# Nanobody variants against a YgjP-like metallopeptidase domain-containing protein

The target was a YgjP-like metallopeptidase domain-containing protein.

Target sequence: MLTIKLNEHIIQCHVVYGKGKKVSITMDLPYMVTIKAPNGTSNEMIQQLVEQHGEIILKKSALMQQALEGPQAKDYEEEGSGKFLFLGKEYALHELIKVEGLSEDELRANLKKFYFAECKRVIGERIGPYQQELKVKPKSIDIVESPTKWGSCSWDKKLTFNYRLAMAPPEVIDYVIIHELCHIHHMNHDRSFWRRVGSIMPDYKTKEDYLMRNGRAMTL

Starting nanobody (VHH), numbered sequentially along the chain: QLQLVESGGGLVQAGGSLRLSCTASGRPELMGWFRQGPGKEREFVASINWDDGSAYYADSVKGRFTISRDNAKNTLYLQMNSLKSEDTAVYYCAKYAVEYPDPNTITISPPDVWGKGTRVTVSS

Here is the predicted structure of the unmutated complex.
């Protein structure tokens, strides 16, 4: 376990060595990172890379900590309080699905079906103009459940989108759509990729921050 | 394609100073200086994040060398002070490849663009 001081924060670094040539820094929890590095990478090099990206690590850690201090597990009891997200707004459960006579397991299953259907509808309504602007045509578009990704683009141009996106504001959904469509041109997340994302959505970083802050709360 | 051109190398006496420059043909993201001394492997000297200017140095040059950049000219600098004979090397500027595959992950690849190098000789 390597520790690195960034300003007034201590970053806990779990280092995993392997065969690749790349160094990856993954923020697992606030101020805790997993670093995958090539065999033989020095602790000095690892410290260099963490310090060189310290501003973004600290910003994202603060957003993650804010999210962890947010709402706990969902309460499926039949009440009038707004606790379920849809398109960035809070609703009572009965406003989204039928609730009478259903167990918690049935309610969760029906809510999941609701989010799948609405995610498919919303993305289907919104993706066309971006496809035209970017001059791309995905081979397929599917709504999926994923524990780790909001969307994906395969080598053969198949797009997937996480059903949990139905909980996000429409402009955040647009960001994920644009992001995955840009992968048809740029499989890597280099500067050219981000320049293309920014050419469509100049404020894309605010949408990225929204997902970081709210993603853990966007659940069943 | 990004291209890198170094300049500013030369002969200098021990204790002297020298400033290296590296002009990039486009805006970089993470840049560094490396050096290769006679009969040695290429080693890291310093690096800089282009966006916020945060810098990191090898222990052997810390306090003596300063890395900086000029955004308007797309130019990377290395100010070398208190030069020692062991600083004699060919100095290379380099660009790292940086990717953001998901919101919580930063991936840094080894430098994928290198300059041709500029020679620095420190005489005793």
């Amino acid at each position: 376990m390597l520790t690195i001081k960034l300003n007034e924060h201590i970053i806990q670094c779990h280092v995993v060595y392997g065969k690749g040539k790349k160094v990856s820094i993954t923020m697992d929890l606030p101020y805790m990172v997993t670093i995958k590095a090539p065999n033989g990478t020095s602790n000095e090099m690892i410290q260099q890379l963490v310090e060189q990206h310290g501003e973004i690590i600290l910003k994202k850690s603060a957003l993650m900590q804010q999210a962890l201090e947010g709402p706990q597990a969902k309460d499926y009891e039949e009440e009038g309080s707004g606790k379920f997200l849809f398109l960035g707004k809070e609703y009572a459960l009965h406003e989204l699905i039928k609730v009478e006579g259903l167990s918690e397991d049935e309610l969760r299953a029906n809510l999941k079906k609701f989010y799948f259907a609405e995610c498919k509808r919303v993305i289907g309504e919104r993706i066309g103009p971006y496809q035209q602007e970017l001059k791309v045509k995905p081979k397929s578009i599917d709504i999926v459940e994923s524990p780790t990704k909001w969307g994906s683009c395969s080598w053969d141009k198949k797009l997937t989108f996480n059903y949990r996106l139905a909980m996000a504001p429409p402009e955040v959904i647009d960001y994920v759509i644009i992001h995955e469509l840009c992968h048809i041109h740029h499989m890597n997340h280099d500067r050219s990729f981000w320049r293309r994302v920014g050419s469509i959505m100049p404020d894309y970083k605010t949408k990225e921050d929204y997902l970081m802050r709210n993603g853990r709360a966007m659940t069943l | 394609q990004l291209q890198l051109v170094e300049s500013g190398g030369g002969l200098v006496q021990a204790g002297g100073s020298l400033r290296l420059s590296c002009t990039a043909s486009g805006r970089p993201e993470l840049m560094g200086w490396f050096r290769q001394g006679p009969g040695k492997e290429r080693e890291f000297v310093a690096s800089i994040n282009w966006d916020d200017g945060s810098a990191y140095y090898a222990d052997s040059v810390k306090g003596r060398f300063t890395i900086s950049r000029d955004n308007a000219k797309n130019t990377l600098y290395l100010q070398m002070n208190s030069l020692k004979s062991e600083d004699t090397a060919v100095y290379y500027c380099a660009k790292y490849a940086v990717e953001y595959p998901d919101p919580n992950t930063i991936t840094i690849s080894p430098p994928d663009v290198w300059g041709k190098g500029t020679r620095v000789t420190v005489s005793s």

Every structure and binding outcome described here was computed, not measured.

## Step 1: P101T

P101T reduced predicted binding relative to the starting design. Binder Pro101 had only grazed target His189, yet with threonine there the nanobody could not be placed reliably. So faint a contact does not explain the loss; proline's ring restricts the backbone and may have held the loop in shape. The starting design remained the template, the best design so far.

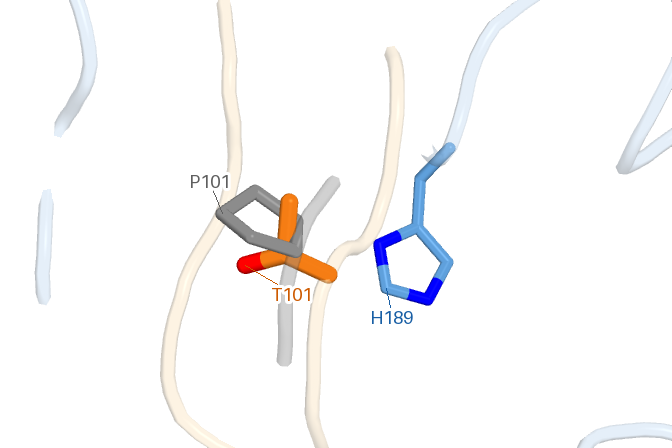
P101T beside target His189, with the old side chain in gray, the new one in orange and the target in blue. The close-ups each come from a single predicted structure, whose polar contacts are dashed; only those that persist from model to model count as bonds in the text.

## Step 2: W50T+T107E

The double swap W50T+T107E improved predicted binding. Binder Thr107 had rested against target Lys22, whereas Glu107 formed a salt bridge with that lysine and lay against target Ser24. Binder Trp50 had made no consistent contact, and Thr50 only brushed target Arg191.

Elsewhere, binder Arg27 gained a backbone hydrogen bond to target Arg191, and binder Tyr100 settled against target Ile56. Binder Glu29 lost its salt bridge with Arg191, and binder Tyr56 its hydrogen bond to the backbone of target Glu44. The new charge pair was a plausible source of the gain, but the swaps were not tried separately. Both entered the template.

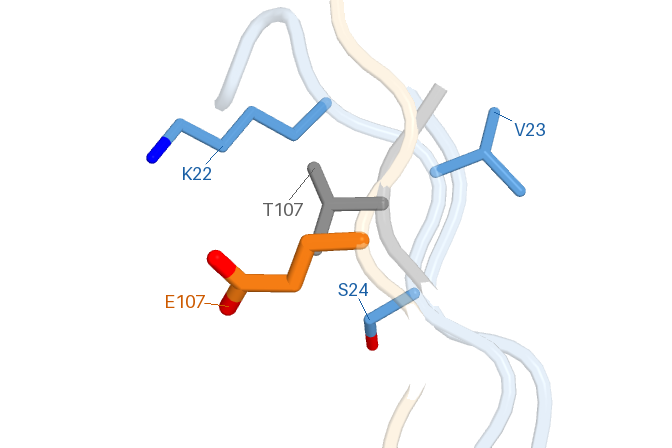
T107E with target Lys22, Val23 and Ser24.

## Step 3: P28E

The calculation disfavored P28E. Binder Pro28 had been in marginal contact with target Arg191, and Glu28 did no more, forming no salt bridge despite the opposite charges. The contacts left the loss unexplained, and the swap was dropped.

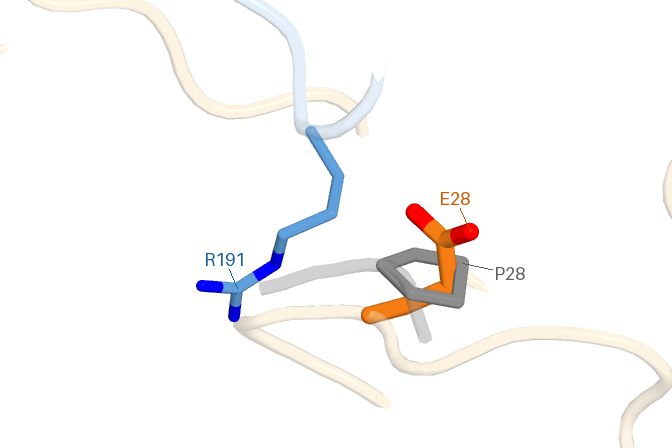
P28E with target Arg191.

## Step 4: P28I

P28I was predicted to bind more weakly than the template. Binder Ile28 gave up the proline's faint contact with target Arg191. Also lost were the backbone hydrogen bonds from binder Arg27 to target Arg191 and from binder Ser47 to target Gln52, along with the packing of binder Tyr100 against target Ile56. Since a charged and a hydrophobic replacement both fared worse, Pro28 probably mattered through loop geometry. It was kept.

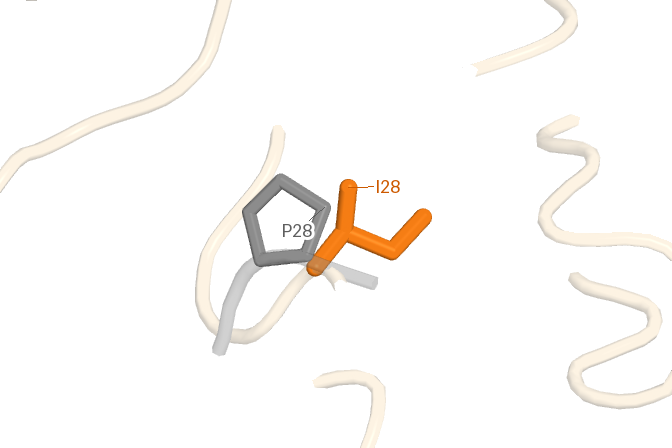
P28I, with the old binder overlaid on the new pose and no target residue near enough to draw.

## Step 5: D52S

D52S gave a predicted gain. Binder Asp52 had placed its negative charge near target Glu55, on a helix. Neutral Ser52 only skimmed target Gln52 and Glu55, and binder Asn104 lost its packing against target Met212. With no substantial new contact, the benefit most likely came from relieving charge repulsion. Ser52 was carried forward.

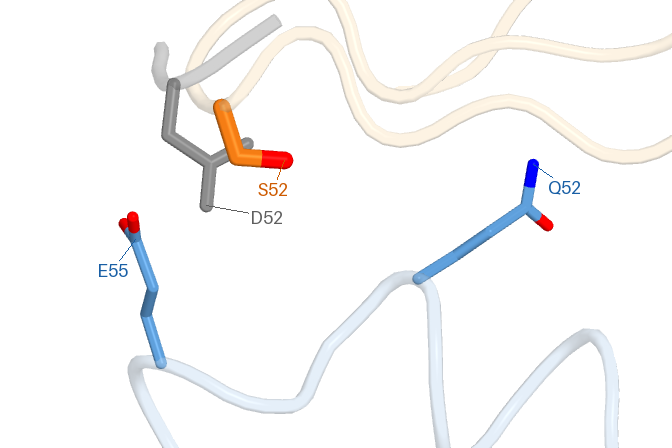
D52S with target Gln52 and Glu55.

## Step 6: S47G

With S47G, predicted binding was greatly reduced. Binder Ser47 had hydrogen-bonded through its side chain to target Gln48 and Gln52, a helical turn apart, and through its backbone to Gln52. The glycine variant yielded no dependable model of the complex. Glycine lacks the hydroxyl and makes the backbone more flexible, and either effect could have contributed. The template kept Ser47.

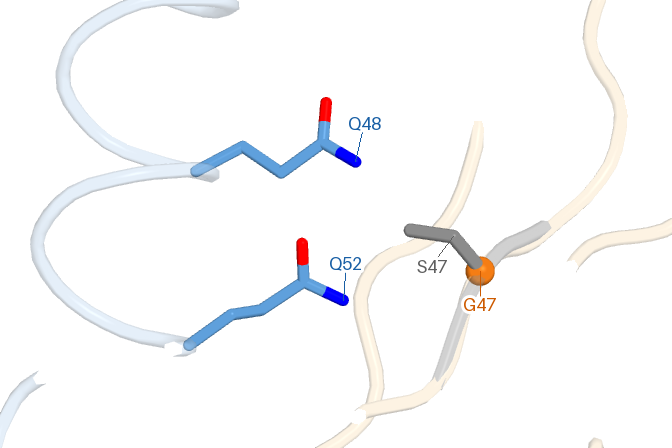
S47G overlaid on the template's pose, with target Gln48 and Gln52.

## Step 7: I106Q+S109W

I106Q+S109W produced a large predicted loss. Binder Ile106 had paired its backbone with that of target Ile25, in a strand, while packing against target His53. Binder Ser109 had only grazed target Lys22. The variant's placement was too uncertain for new contacts to be read. Polar glutamine may have suited the packing site poorly, or tryptophan may have crowded the interface, but the effects could not be separated. Neither swap was retained.

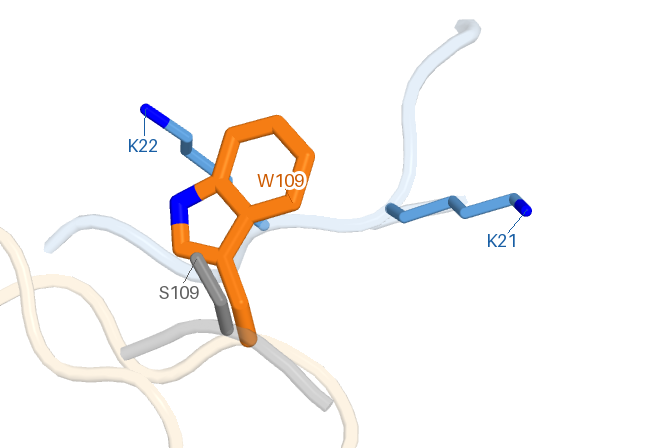
S109W overlaid on the template's pose, with target Lys21 and Lys22.

## Step 8: V98Q

V98Q was disfavored by the calculation. Binder Val98 had lightly touched target His53, His189 and Asp190, while Gln98 packed against His53 and hydrogen-bonded to it. The added bond made the loss hard to explain from contacts alone. Possibly it did not repay the cost of removing water from a longer polar side chain and fixing it in place. Val98 stayed.

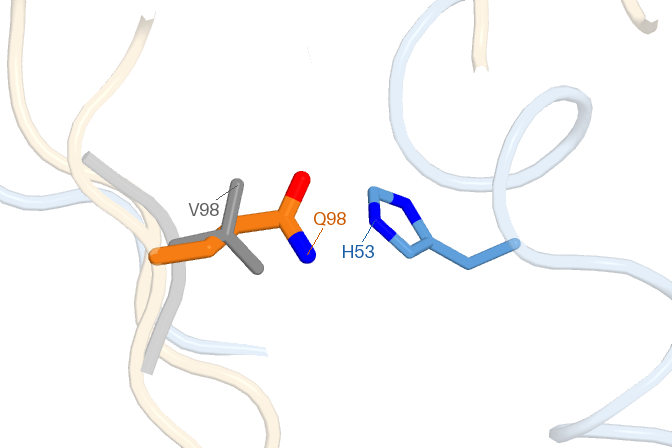
V98Q with target His53.

## Step 9: T50W+P103D

The T50W+P103D variant was predicted to bind much more weakly. In the template, binder Thr50 had scarcely reached target Arg191, and the backbone of binder Pro103 had hydrogen-bonded to target Lys60. No trustworthy arrangement emerged for the variant. Aspartate removed proline's rigidity and brought a negative charge into the neighborhood of target Glu208, both plausible liabilities, although the restored tryptophan could also have played a part. The template stood.

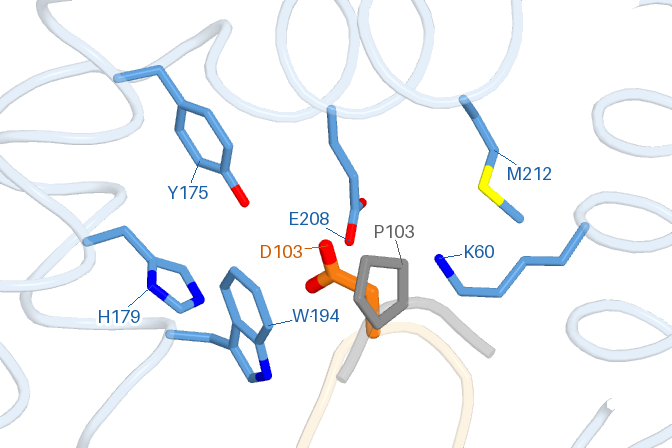
P103D with target Lys60, Tyr175, His179, Trp194, Glu208 and Met212.

## Step 10: E29D+P103D

E29D+P103D sharply reduced predicted binding. Binder Glu29 had made only glancing contact with target His53, Ile56 and Arg191, whereas Asp29 packed against Arg191 and formed a salt bridge with it. Binder Asp103 lost the proline's backbone bond to target Lys60 and instead lay against target His189, hydrogen-bonding to it. Binder Arg27, Tyr100 and Ile106 gained packing against target Arg191, His189 and Ile56, respectively.

These added contacts gave no hint of so large a loss. P103D was the common suspect in this step and the previous one, but it was never tried alone. Both swaps were discarded.

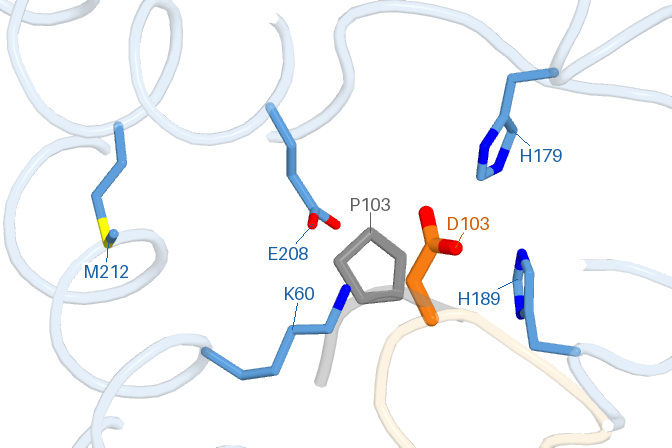
P103D with target Lys60, His179, His189, Glu208 and Met212.

## Step 11: Y100W

Y100W led to a predicted loss. Binder Tyr100 had packed against target Ile56 and Trp194, with its backbone hydrogen-bonded to target His189. Trp100 kept Ile56 and reached target Lys60, but lost the contacts with Trp194 and His189. Binder Ile106 gained packing against target Met27. The larger ring apparently could not fit while the backbone stayed anchored, and tyrosine remained in the template.

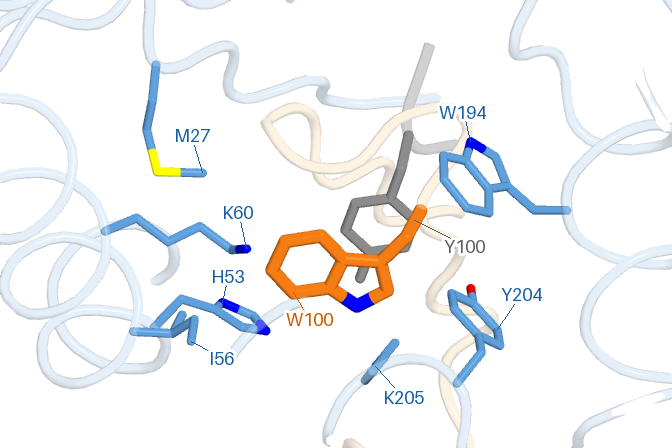
Y100W among target residues including Met27, Ile56, Lys60 and Trp194.

## Step 12: E107R

The calculation strongly disfavored E107R. Binder Glu107 had formed a salt bridge with target Lys22 and packed against target Ser24, and the arginine variant could not be positioned with confidence. Reversing the charge probably turned attraction to Lys22 into repulsion. That reading agreed with step 2, where glutamate replaced neutral threonine as part of a predicted gain. Glu107 was kept.

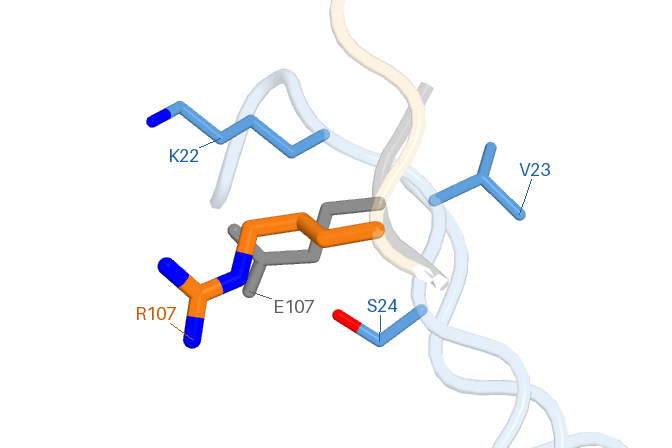
E107R with target Lys22, Val23 and Ser24.

## Step 13: E29F

E29F was predicted to bind far more weakly. Binder Glu29 had only brushed target His53, Ile56 and Arg191, but phenylalanine left no convincing model of the complex. Such light contacts did not account for the size of the loss. An acidic side chain may have been useful near Arg191 even without a steady salt bridge, or the aromatic ring may have been too bulky. The swap was not carried forward.

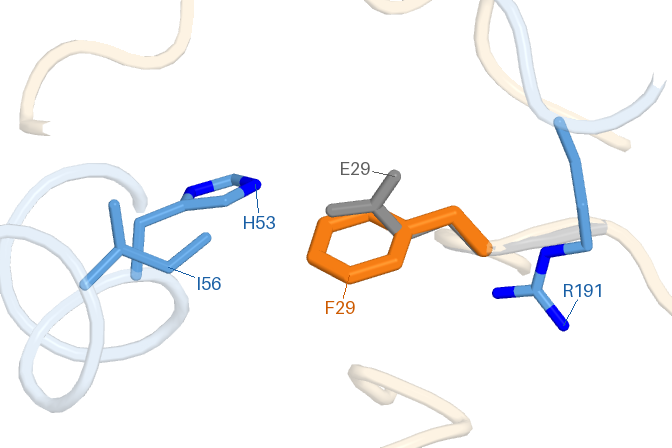
E29F overlaid on the template's pose, with target His53, Ile56 and Arg191.

## Step 14: S47I+S52D

With S47I+S52D, predicted binding was reduced. Binder Ile47 lay against target Gln52 but lacked serine's hydrogen bonds to target Gln48 and Gln52. Binder Asp52 again sat near the negative charge of target Glu55. Meanwhile, binder Asn49 and Ser54 gained backbone hydrogen bonds to Gln52, and the charge of binder Arg27 was no longer close to target Arg191.

Step 5 had favored serine over aspartate at binder position 52, so that reversal might have explained the loss, leaving the effect of isoleucine uncertain. The template kept both serines.

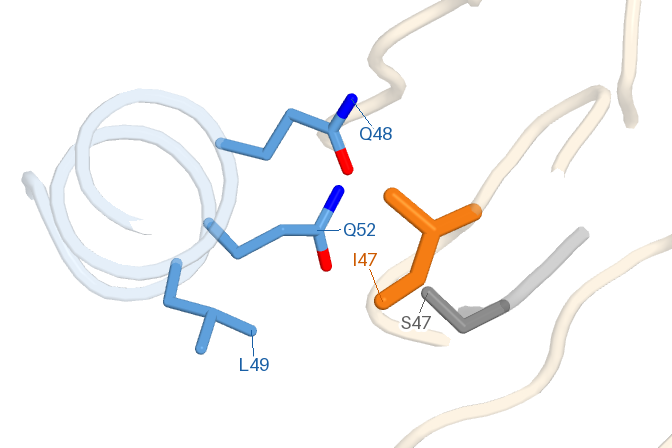
S47I with target Gln48, Leu49 and Gln52.

## Step 15: Y56R

Y56R was predicted to bind more tightly. Binder Tyr56 had packed only against target Gln48, while Arg56 lay against target Gln48, Leu49 and Gln52. It formed no salt bridge, so the benefit may have come from a long, flexible side chain following the helix surface.

Target Gln52 also gained packing from binder Leu30 and a backbone hydrogen bond from binder Ser54. In exchange, binder Ser47 lost its hydrogen bond to Gln48, and binder Ile106 and Ile108 lost their packing against target His53 and Leu49, respectively. Arg56 joined the template.

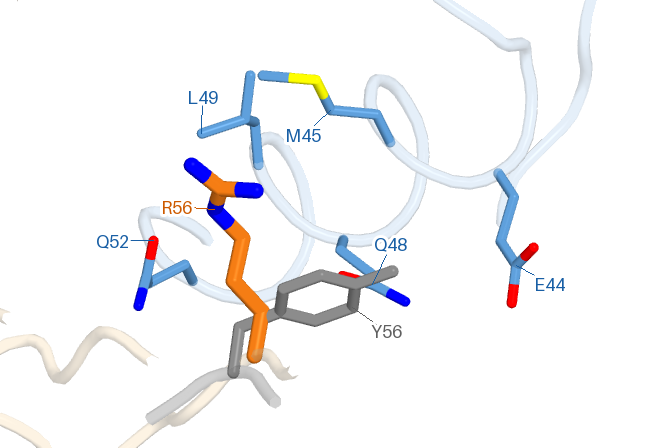
Y56R with target Glu44, Met45, Gln48, Leu49 and Gln52.

## W50T+D52S+Y56R+T107E

The best design of the series carried W50T+D52S+Y56R+T107E. Its predicted binding was greatly improved over the start, and its interface was modelled with confidence.

Final sequence: QLQLVESGGGLVQAGGSLRLSCTASGRPELMGWFRQGPGKEREFVASINTDSGSARYADSVKGRFTISRDNAKNTLYLQMNSLKSEDTAVYYCAKYAVEYPDPNTIEISPPDVWGKGTRVTVSS

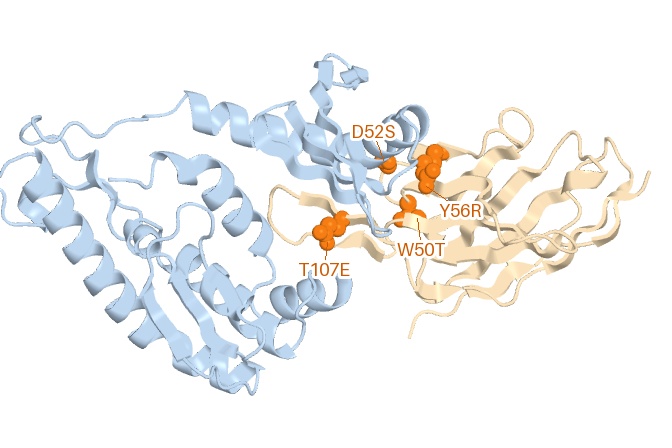
The whole final complex, with the target in pale blue, the binder in pale orange and the side chains that differ from the start as orange spheres.

## What the predictions favored

The predictions favored a binder loop running along a target strand, with binder Asn104, Ile106 and Ile108 paired backbone to backbone with target Met27, Ile25 and Val23. The hydrophobic isoleucines packed against target Ile56 and His53, and an acidic side chain at binder position 107 complemented target Lys22. Tyrosine suited binder position 100, reaching target Ile56 and Trp194 while its backbone held target His189.

Along the target helix bearing Gln48, Gln52 and Glu55, the preferred binder had a small hydrogen-bonding serine at 47, a neutral serine at 52 and a long arginine at 56. It also retained Pro28, Glu29, Val98 and Pro101, where single swaps brought predicted losses despite the faint original contacts.

The calculation disfavored a positive charge facing target Lys22, a negative one beside target Glu55, glycine at binder position 47, and extra aromatic bulk at binder positions 29 and 100. Variants containing P103D, I106Q or S109W were strongly disfavored, though only as double swaps. An added hydrogen bond or salt bridge did not by itself ensure a predicted gain.